A tyrosine projects from a loop at one edge of the binding site on our target, a DUF1934 domain-containing protein from Exiguobacterium. Beside it run methionine-rich strands, bordered by acidic residues. The binder is a 70-residue helical minibinder that lays its first helix across those strands. Every structure and effect described here is computed rather than measured.

Target sequence: MAIEPLRVRVQQTTRMSDMPESIELSADGLYYPLKTGFILMFDQQQEDGAVPTTIKYTPERLALICKGPIEMNHSFIEGRFTQSLYKNPYMSMTMATTTSRLDVSEESCTFVYELSMNEEDVGIYEVRVTWTFEGGEE

Starting binder: MDYTMKLFVMALQSKHQKSKKLPVEEGNKRRRGVIRIIDLILAAPNAPDDLRELLTNFKAEILQYMKDHN

This is the structural model for those sequences.
């Protein structure tokens, strides 16, 4: 089945609870509707280069998938403990989360989780992703 | 440095700042935990130089704090 994606402008904000600082990024992306969810694809432009990124949502699961210089495939399920392997060019670590909140709408998703890496408690993170459907016309 | 590692380092810095609000003994346990993680990353032979410098300086800061508030 050939699915034609919709063009979107993606905004992502990641912050740690109790900290005012956040990491913000924006990118052009592609949105693929599914019967019960969606796939959102965009490149995170980071200091060391682009990281191809996919968010796949099927109720009640949000998968965050990175490929390339960063490799991860982590599922967030509200109320659940989940684990995956995080890899970068120089190391790998077990990423473990307990997701306290997963809110998904037509143009946004927010997931809040407690993170551990290699069994060391790191903190509580909030990721907010929004996308605006765009034709590029004025 | 990728955003996952950047956020991880920020979290460690936050743990150190929060540890300053605890009684010294409990705070030192947290500080030693942060140092263990720093040492794990520094053991990676191909870690980027800017990350290594950042973590080396951060570790020295934590150790100095423990000395000053012994």
């Amino acid at each position: 089945m050939a699915i034609e994606p919709l063009r979107v402008r993606v905004q992502q904000t990641t912050r740690m609870s109790d900290m005012p600082e956040s990491i913000e990024l924006s990118a052009d992306g592609l949105y693929y509707p599914l019967k019960t969810g969606f796939i959102l694809m965009f490149d995170q432009q980071q200091e060391d280069g682009a990281v191809p990124t996919t968010i796949k949502y099927t109720p009640e699961r949000l998968a965050l998938i990175c490929k390339g210089p960063i490799e991860m495939n982590h599922s967030f399920i509200e109320g659940r403990f989940t684990q995956s392997l995080y890899k970068n060019p120089y190391m790998s670590m077990t990423m473990a989360t307990t997701t306290s909140r997963l809110d998904v709408s037509e143009e946004s998703c927010t997931f809040v989780y407690e993170l551990s890496m290699n069994e060391e408690d790191v903190g509580i993170y909030e990721v907010r992703v929004t996308w605006t459907f765009e034709g590029g016309e004025e | 440095m990728d955003y996952t590692m950047k956020l991880f380092v920020m979290a460690l810095q936050s743990k150190h700042q929060k540890s300053k609000k605890l009684p010294v003994e409990e705070g030192n346990k947290r500080r030693r935990g942060v140092i263990r993680i720093i040492d794990l990353i520094l053991a990676a032979p191909n870690a980027p130089d800017d990350l290594r410098e950042l973590l080396t300086n951060f570790k020295a800061e934590i150790l100095q704090y423990m000395k000053d508030h012994n």

Each design makes one replacement in the incumbent, the best binder so far, and is judged against it.

## Design 1: P48V

If we introduce P48V, we see looser predicted binding, so the starting design stays. This binder loop position rests on the target's loop tyrosine, Y90, as either proline or valine. Nearby, binder A47 loses Y90, while A44 and N46 pick up target M91 and the P89 backbone, respectively. Proline's rigidity may hold the loop in a more useful shape.

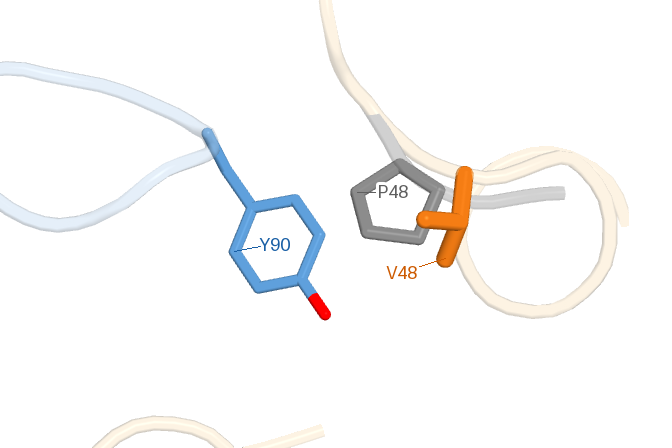
P48V beside target Y90, with the old side chain gray, the new one orange and target residues blue. The close-ups each come from a single predicted structure, whose polar contacts are dashed; the description keeps to bonds found in a majority of the models.

## Design 2: M5F

The M5F variant brings no predicted gain or loss and is set aside. In helix 1, methionine only grazes target Y86, N88, Y90, M91 and M93. Phenylalanine settles against M91, as does binder L40, but binder A47 loses target Y90. These changes may simply cancel.

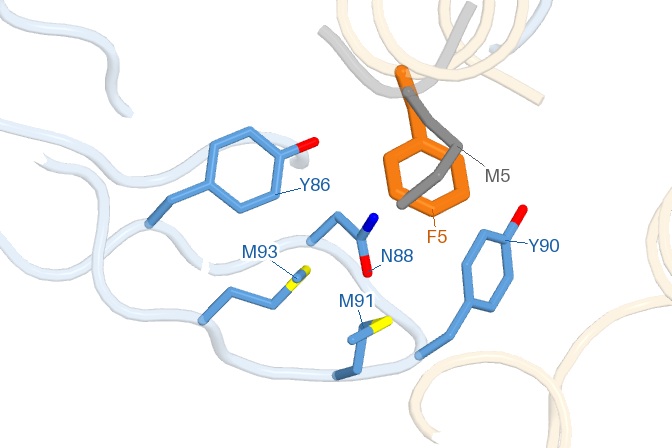
M5F with target Y86, N88, Y90, M91 and M93.

## Design 3: K6H

The modelled interaction of the K6H variant keeps the incumbent's strength, and lysine stays. This helix 1 lysine lies against target I23, which histidine hardly reaches, and binder A11 also slips off target V122. Neither contact seems to count for much here.

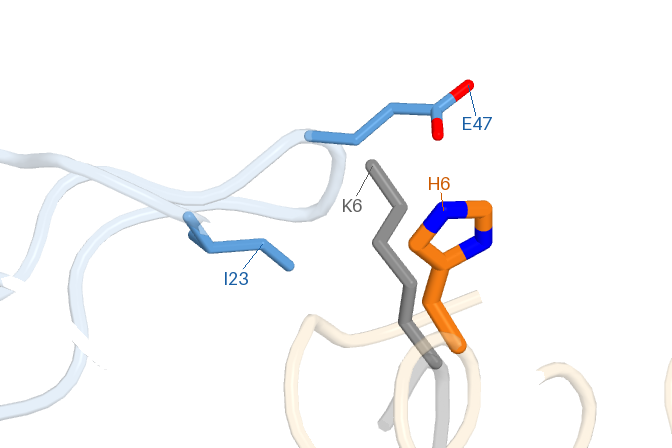
K6H near target I23 and E47.

## Design 4: R36H

For predicted binding, R36H is inconsequential, and it is not kept. Arginine in helix 2 just brushes target E120, and histidine makes no lasting contact. Opposite charges sit near each other here, but there is no established salt bridge to lose.

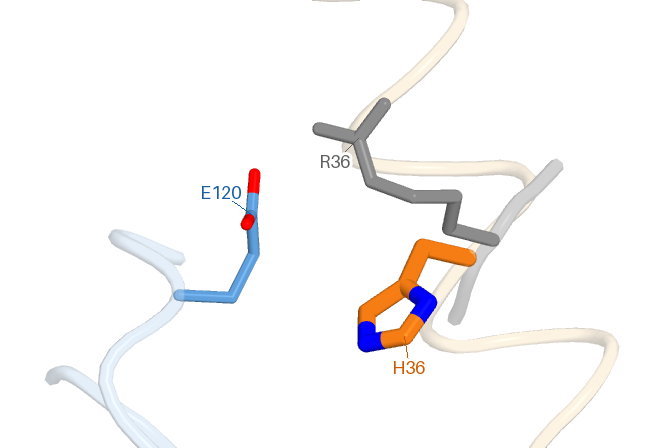
R36H and target E120.

## Design 5: I37S

With I37S, we see much tighter predicted binding, and this design becomes the incumbent. Isoleucine in helix 2 presses on target E120, whereas serine only skims it, and binder M5 gains contact with target M93. A bulky hydrocarbon is a poor neighbor for a carboxylate, so I suspect the small, polar serine leaves E120 freer to find water or another partner.

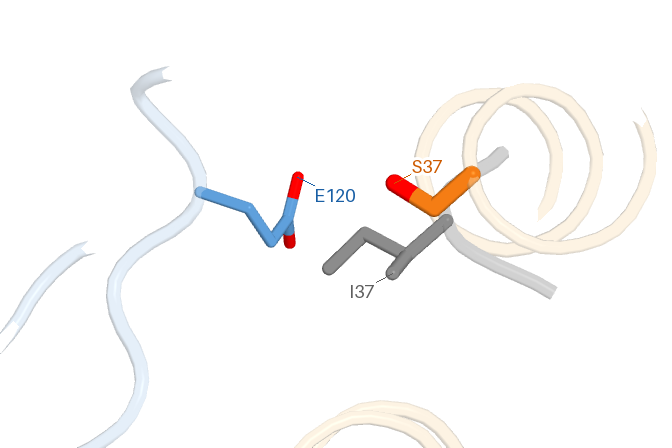
I37S next to target E120.

## Design 6: A11G

The A11G variant is a keeper, predicted to bind far better, and the incumbent now carries both I37S and A11G. Alanine in helix 1 bears on target V122, while glycine makes only glancing contact with M16, V122 and Y125. Other binder residues gain: L12 meets target V122, S14 meets target M16, and M1 adds a backbone hydrogen bond to target E47, although M5 loses target M93.

Glycine usually costs a helix some stability. Here, removing the methyl group probably lets the helix seat well enough to repay that cost.

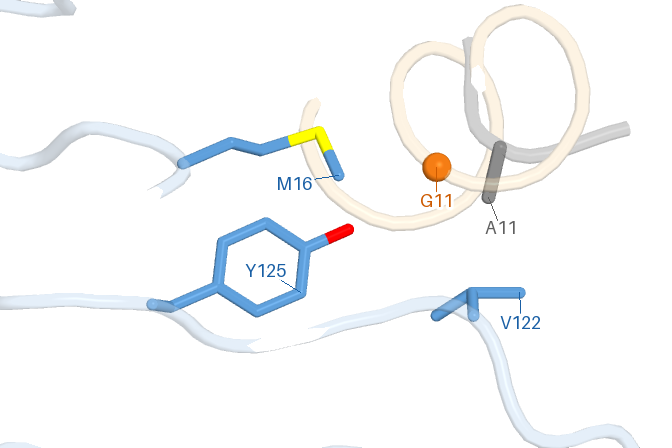
A11G among target M16, V122 and Y125.

## Design 7: M5F on the new background

The modelled interaction of the M5F variant now loses strength against the incumbent, so methionine stays. The ring engages target Y86, Y90, M91 and M93, all of which methionine merely approaches. However, binder M1, K6 and S14 lose contacts with target E47, I23 and M16, respectively. The M1 and S14 contacts arrived with A11G, which suggests that a ring tolerated earlier now disturbs the reseated helix.

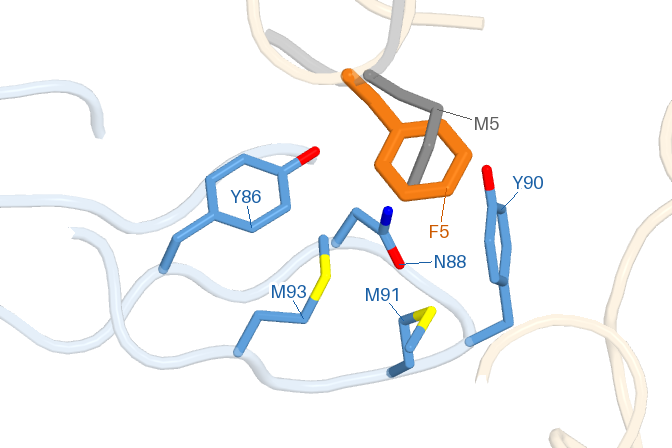
M5F alongside target Y86, N88, Y90, M91 and M93.

## Design 8: N46F

For computed binding, N46F makes no real difference, and it is left behind. Both side chains at this binder loop position sit at the fringe of target Y90. Putting an aromatic ring near a tyrosine does not ensure that they stack.

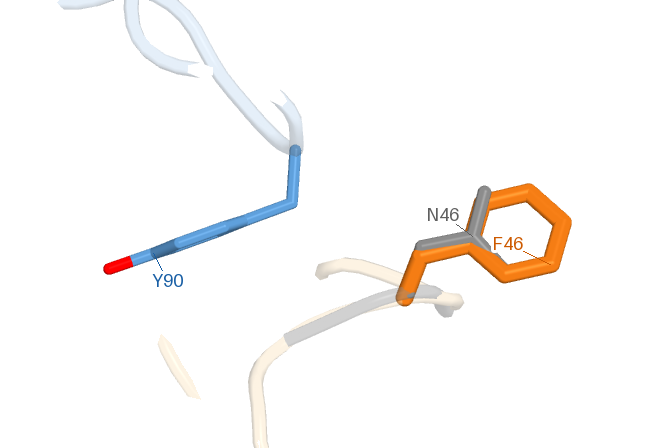
N46F near target Y90.

## Design 9: K6N

If we introduce K6N, predicted binding holds steady, and the incumbent stands. Asparagine keeps lysine's contact with target I23 but gives up its salt bridge to E47. Binder Y3 shifts its side chain from target L25 and Q46 to T14, binder L7 leaves I23, and binder M5 reaches target M93. The salt bridge is either worth little or offset by the rearrangement.

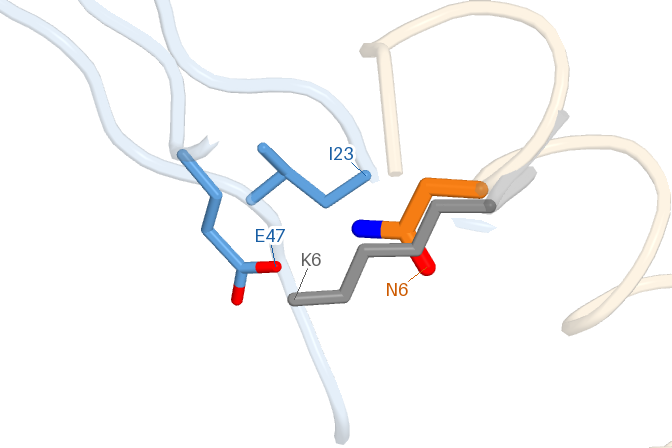
K6N with target I23 and E47.

## Design 10: Y3K

The Y3K variant comes out even in the prediction and is not adopted. At the start of helix 1, tyrosine lies across target I23, L25 and Q46. Lysine instead rests on T14 and hydrogen bonds to Q12 and T14, while the backbone bond to Q46 survives. The ring appears to be replaceable.

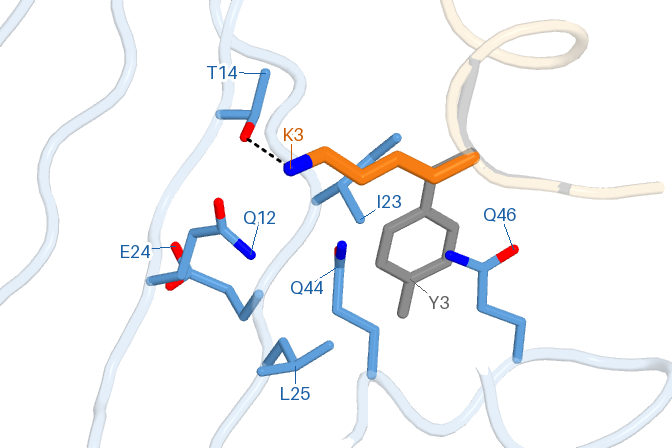
Y3K with nearby target residues, including Q12, T14, I23, L25 and Q46.

## Design 11: F8D

The interaction of the F8D variant is predicted to be far weaker than the incumbent's, and we drop it. From helix 1, phenylalanine nestles among target M93, M117, E120 and V122. With aspartate the binder cannot be placed reliably, so there are no new contacts to read. The likely trouble is the loss of hydrophobic bulk, together with a negative charge in a greasy pocket beside E120.

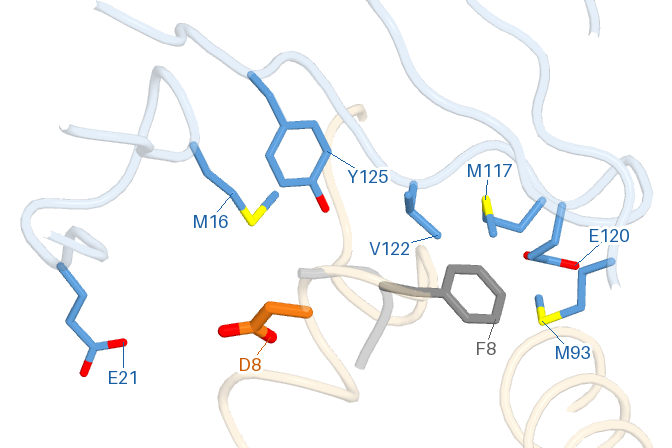
F8D laid onto the earlier design's pose, with target residues including M93, M117, E120 and V122.

## Design 12: D2I

For predicted binding, D2I is very harmful, and aspartate stays. Just ahead of helix 1, it sits against target I70 and Y86 and hydrogen bonds to Y86. The isoleucine variant yields no trustworthy bound arrangement. Its side chain cannot accept a hydrogen bond, which is a plausible cause, though its branched shape may also fit poorly.

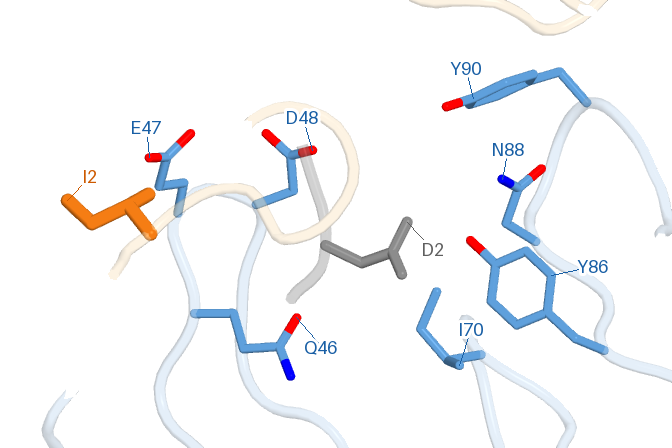
D2I laid onto the earlier design's pose, with target residues including I70 and Y86.

## Design 13: L40H

With L40H, we see essentially unchanged predicted binding, and leucine is retained. This helix 2 leucine leans on target M91 and N118, and histidine largely withdraws from both. Binder M5 meanwhile gains target Y90 and M93, which may make up the difference.

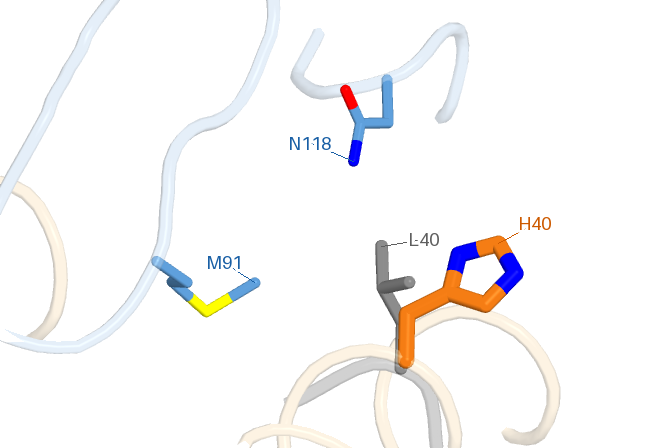
L40H beside target M91 and N118.

## Design 14: D2E

The D2E variant is expected to bind no better and no worse, so the incumbent remains. Glutamate preserves aspartate's contacts with target I70 and Y86, including the hydrogen bond, and also reaches Q46. Binder Y3, M5 and L7 rearrange as they do with K6N. Set beside D2I, this suggests that the carboxylate matters more than the length of the side chain.

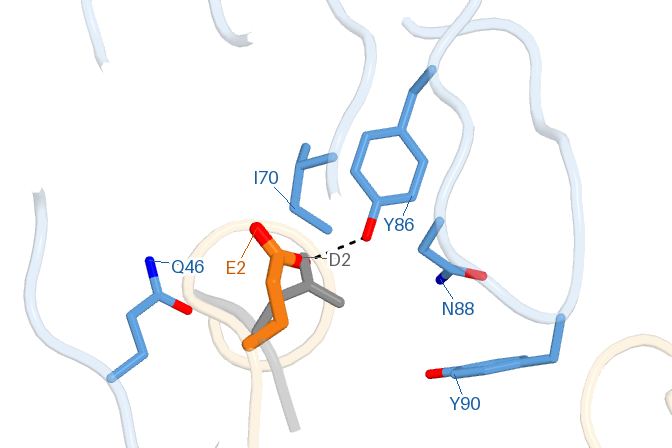
D2E with target Q46, I70, Y86, N88 and Y90.

## Design 15: L12A

The computed interaction of the L12A variant is weaker than the incumbent's, and the replacement is rejected. Leucine in helix 1 covers target V122, whereas alanine has no consistent partner. Contacts also shuffle near the binder's N terminus, where Y3 moves toward target T14 and M5 takes over D2's packing against target Y86. The simplest reading is that alanine is too short to supply a useful hydrophobic contact.

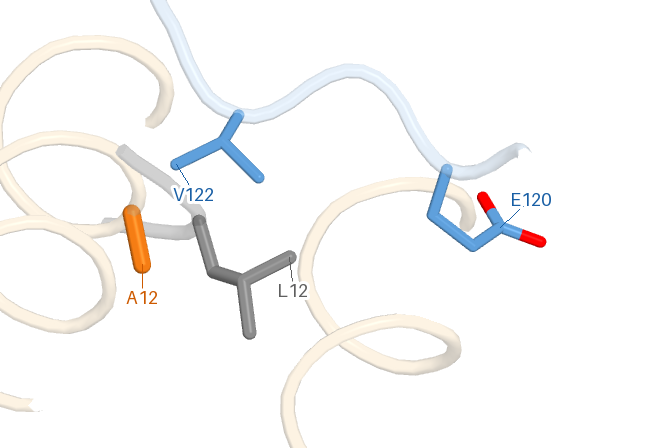
L12A near target E120 and V122.

## Design 16: Y3D

For predicted binding, Y3D is neutral, and tyrosine stays. Aspartate loses target L25 but still touches I23 and Q46 and keeps the backbone hydrogen bond to Q46. Aromatic, basic and acidic side chains all fare alike here, perhaps because that shared backbone bond is the useful part.

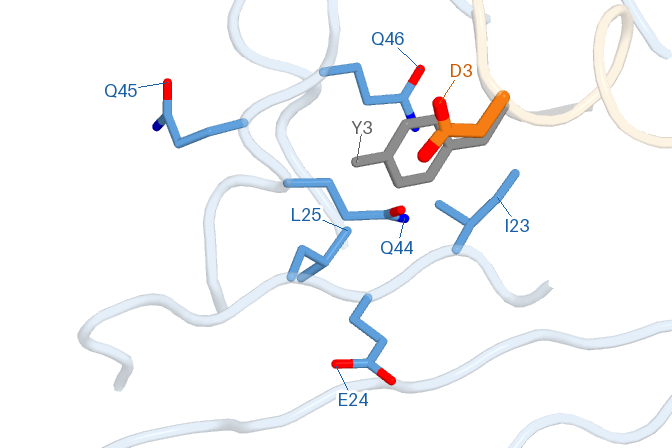
Y3D with nearby target residues, including I23, L25 and Q46.

## Design 17: A47M

If we introduce A47M, modelled binding stays level, and the replacement is not carried forward. Alanine and methionine both contact target Y90 from the binder loop. Binder A44 gains target M91 as binder L40 loses it, so the longer side chain seems to buy only an exchange.

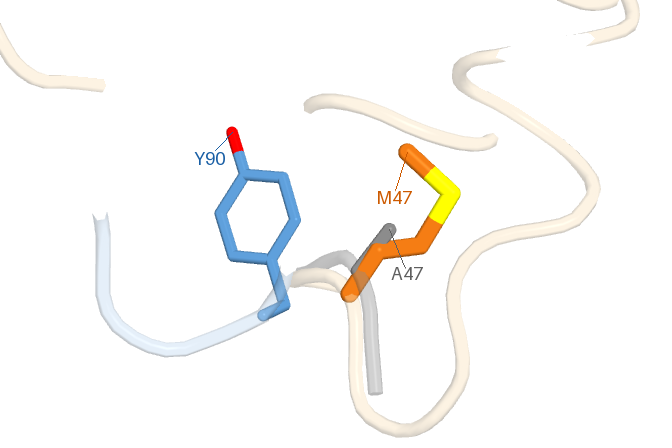
A47M beside target Y90.

## The final design and what the target favors

The best design overall is design 6, which carries I37S and A11G and is predicted to bind far better than the start, with a confidently modelled interface.

Final binder: MDYTMKLFVMGLQSKHQKSKKLPVEEGNKRRRGVIRSIDLILAAPNAPDDLRELLTNFKAEILQYMKDHN

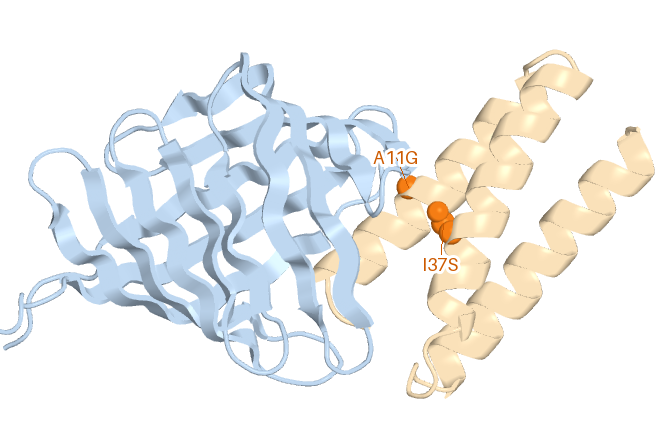
The whole final complex, with the target pale blue, the binder pale orange and the changed positions, G11 and S37, as orange spheres.

The predictions favor an interface carried by helix 1. It wants a large hydrophobic side chain at binder position 8, facing target M93, M117 and V122, and leucine's reach at position 12 to cover V122. Just before the helix, position 2 does well with either aspartate or glutamate bonding to target Y86. Binder L7, K15 and K18 also contact the target in the model, but their contributions are untested.

The large predicted gains come from making room, with glycine at binder position 11 and a small polar residue at 37, opposite target E120. In the binder loop against target Y90, proline is preferred to valine at 48. Binder positions 3, 6, 36, 40, 46 and 47 tolerate the replacements tried without benefiting from them.

The predictions argue against an acidic residue at binder position 8, a branched hydrophobe at 2, a shortened side chain at 12, and phenylalanine at 5 once G11 and S37 are in place. On this surface, how the whole helix sits appears to matter more than how much any added side chain touches.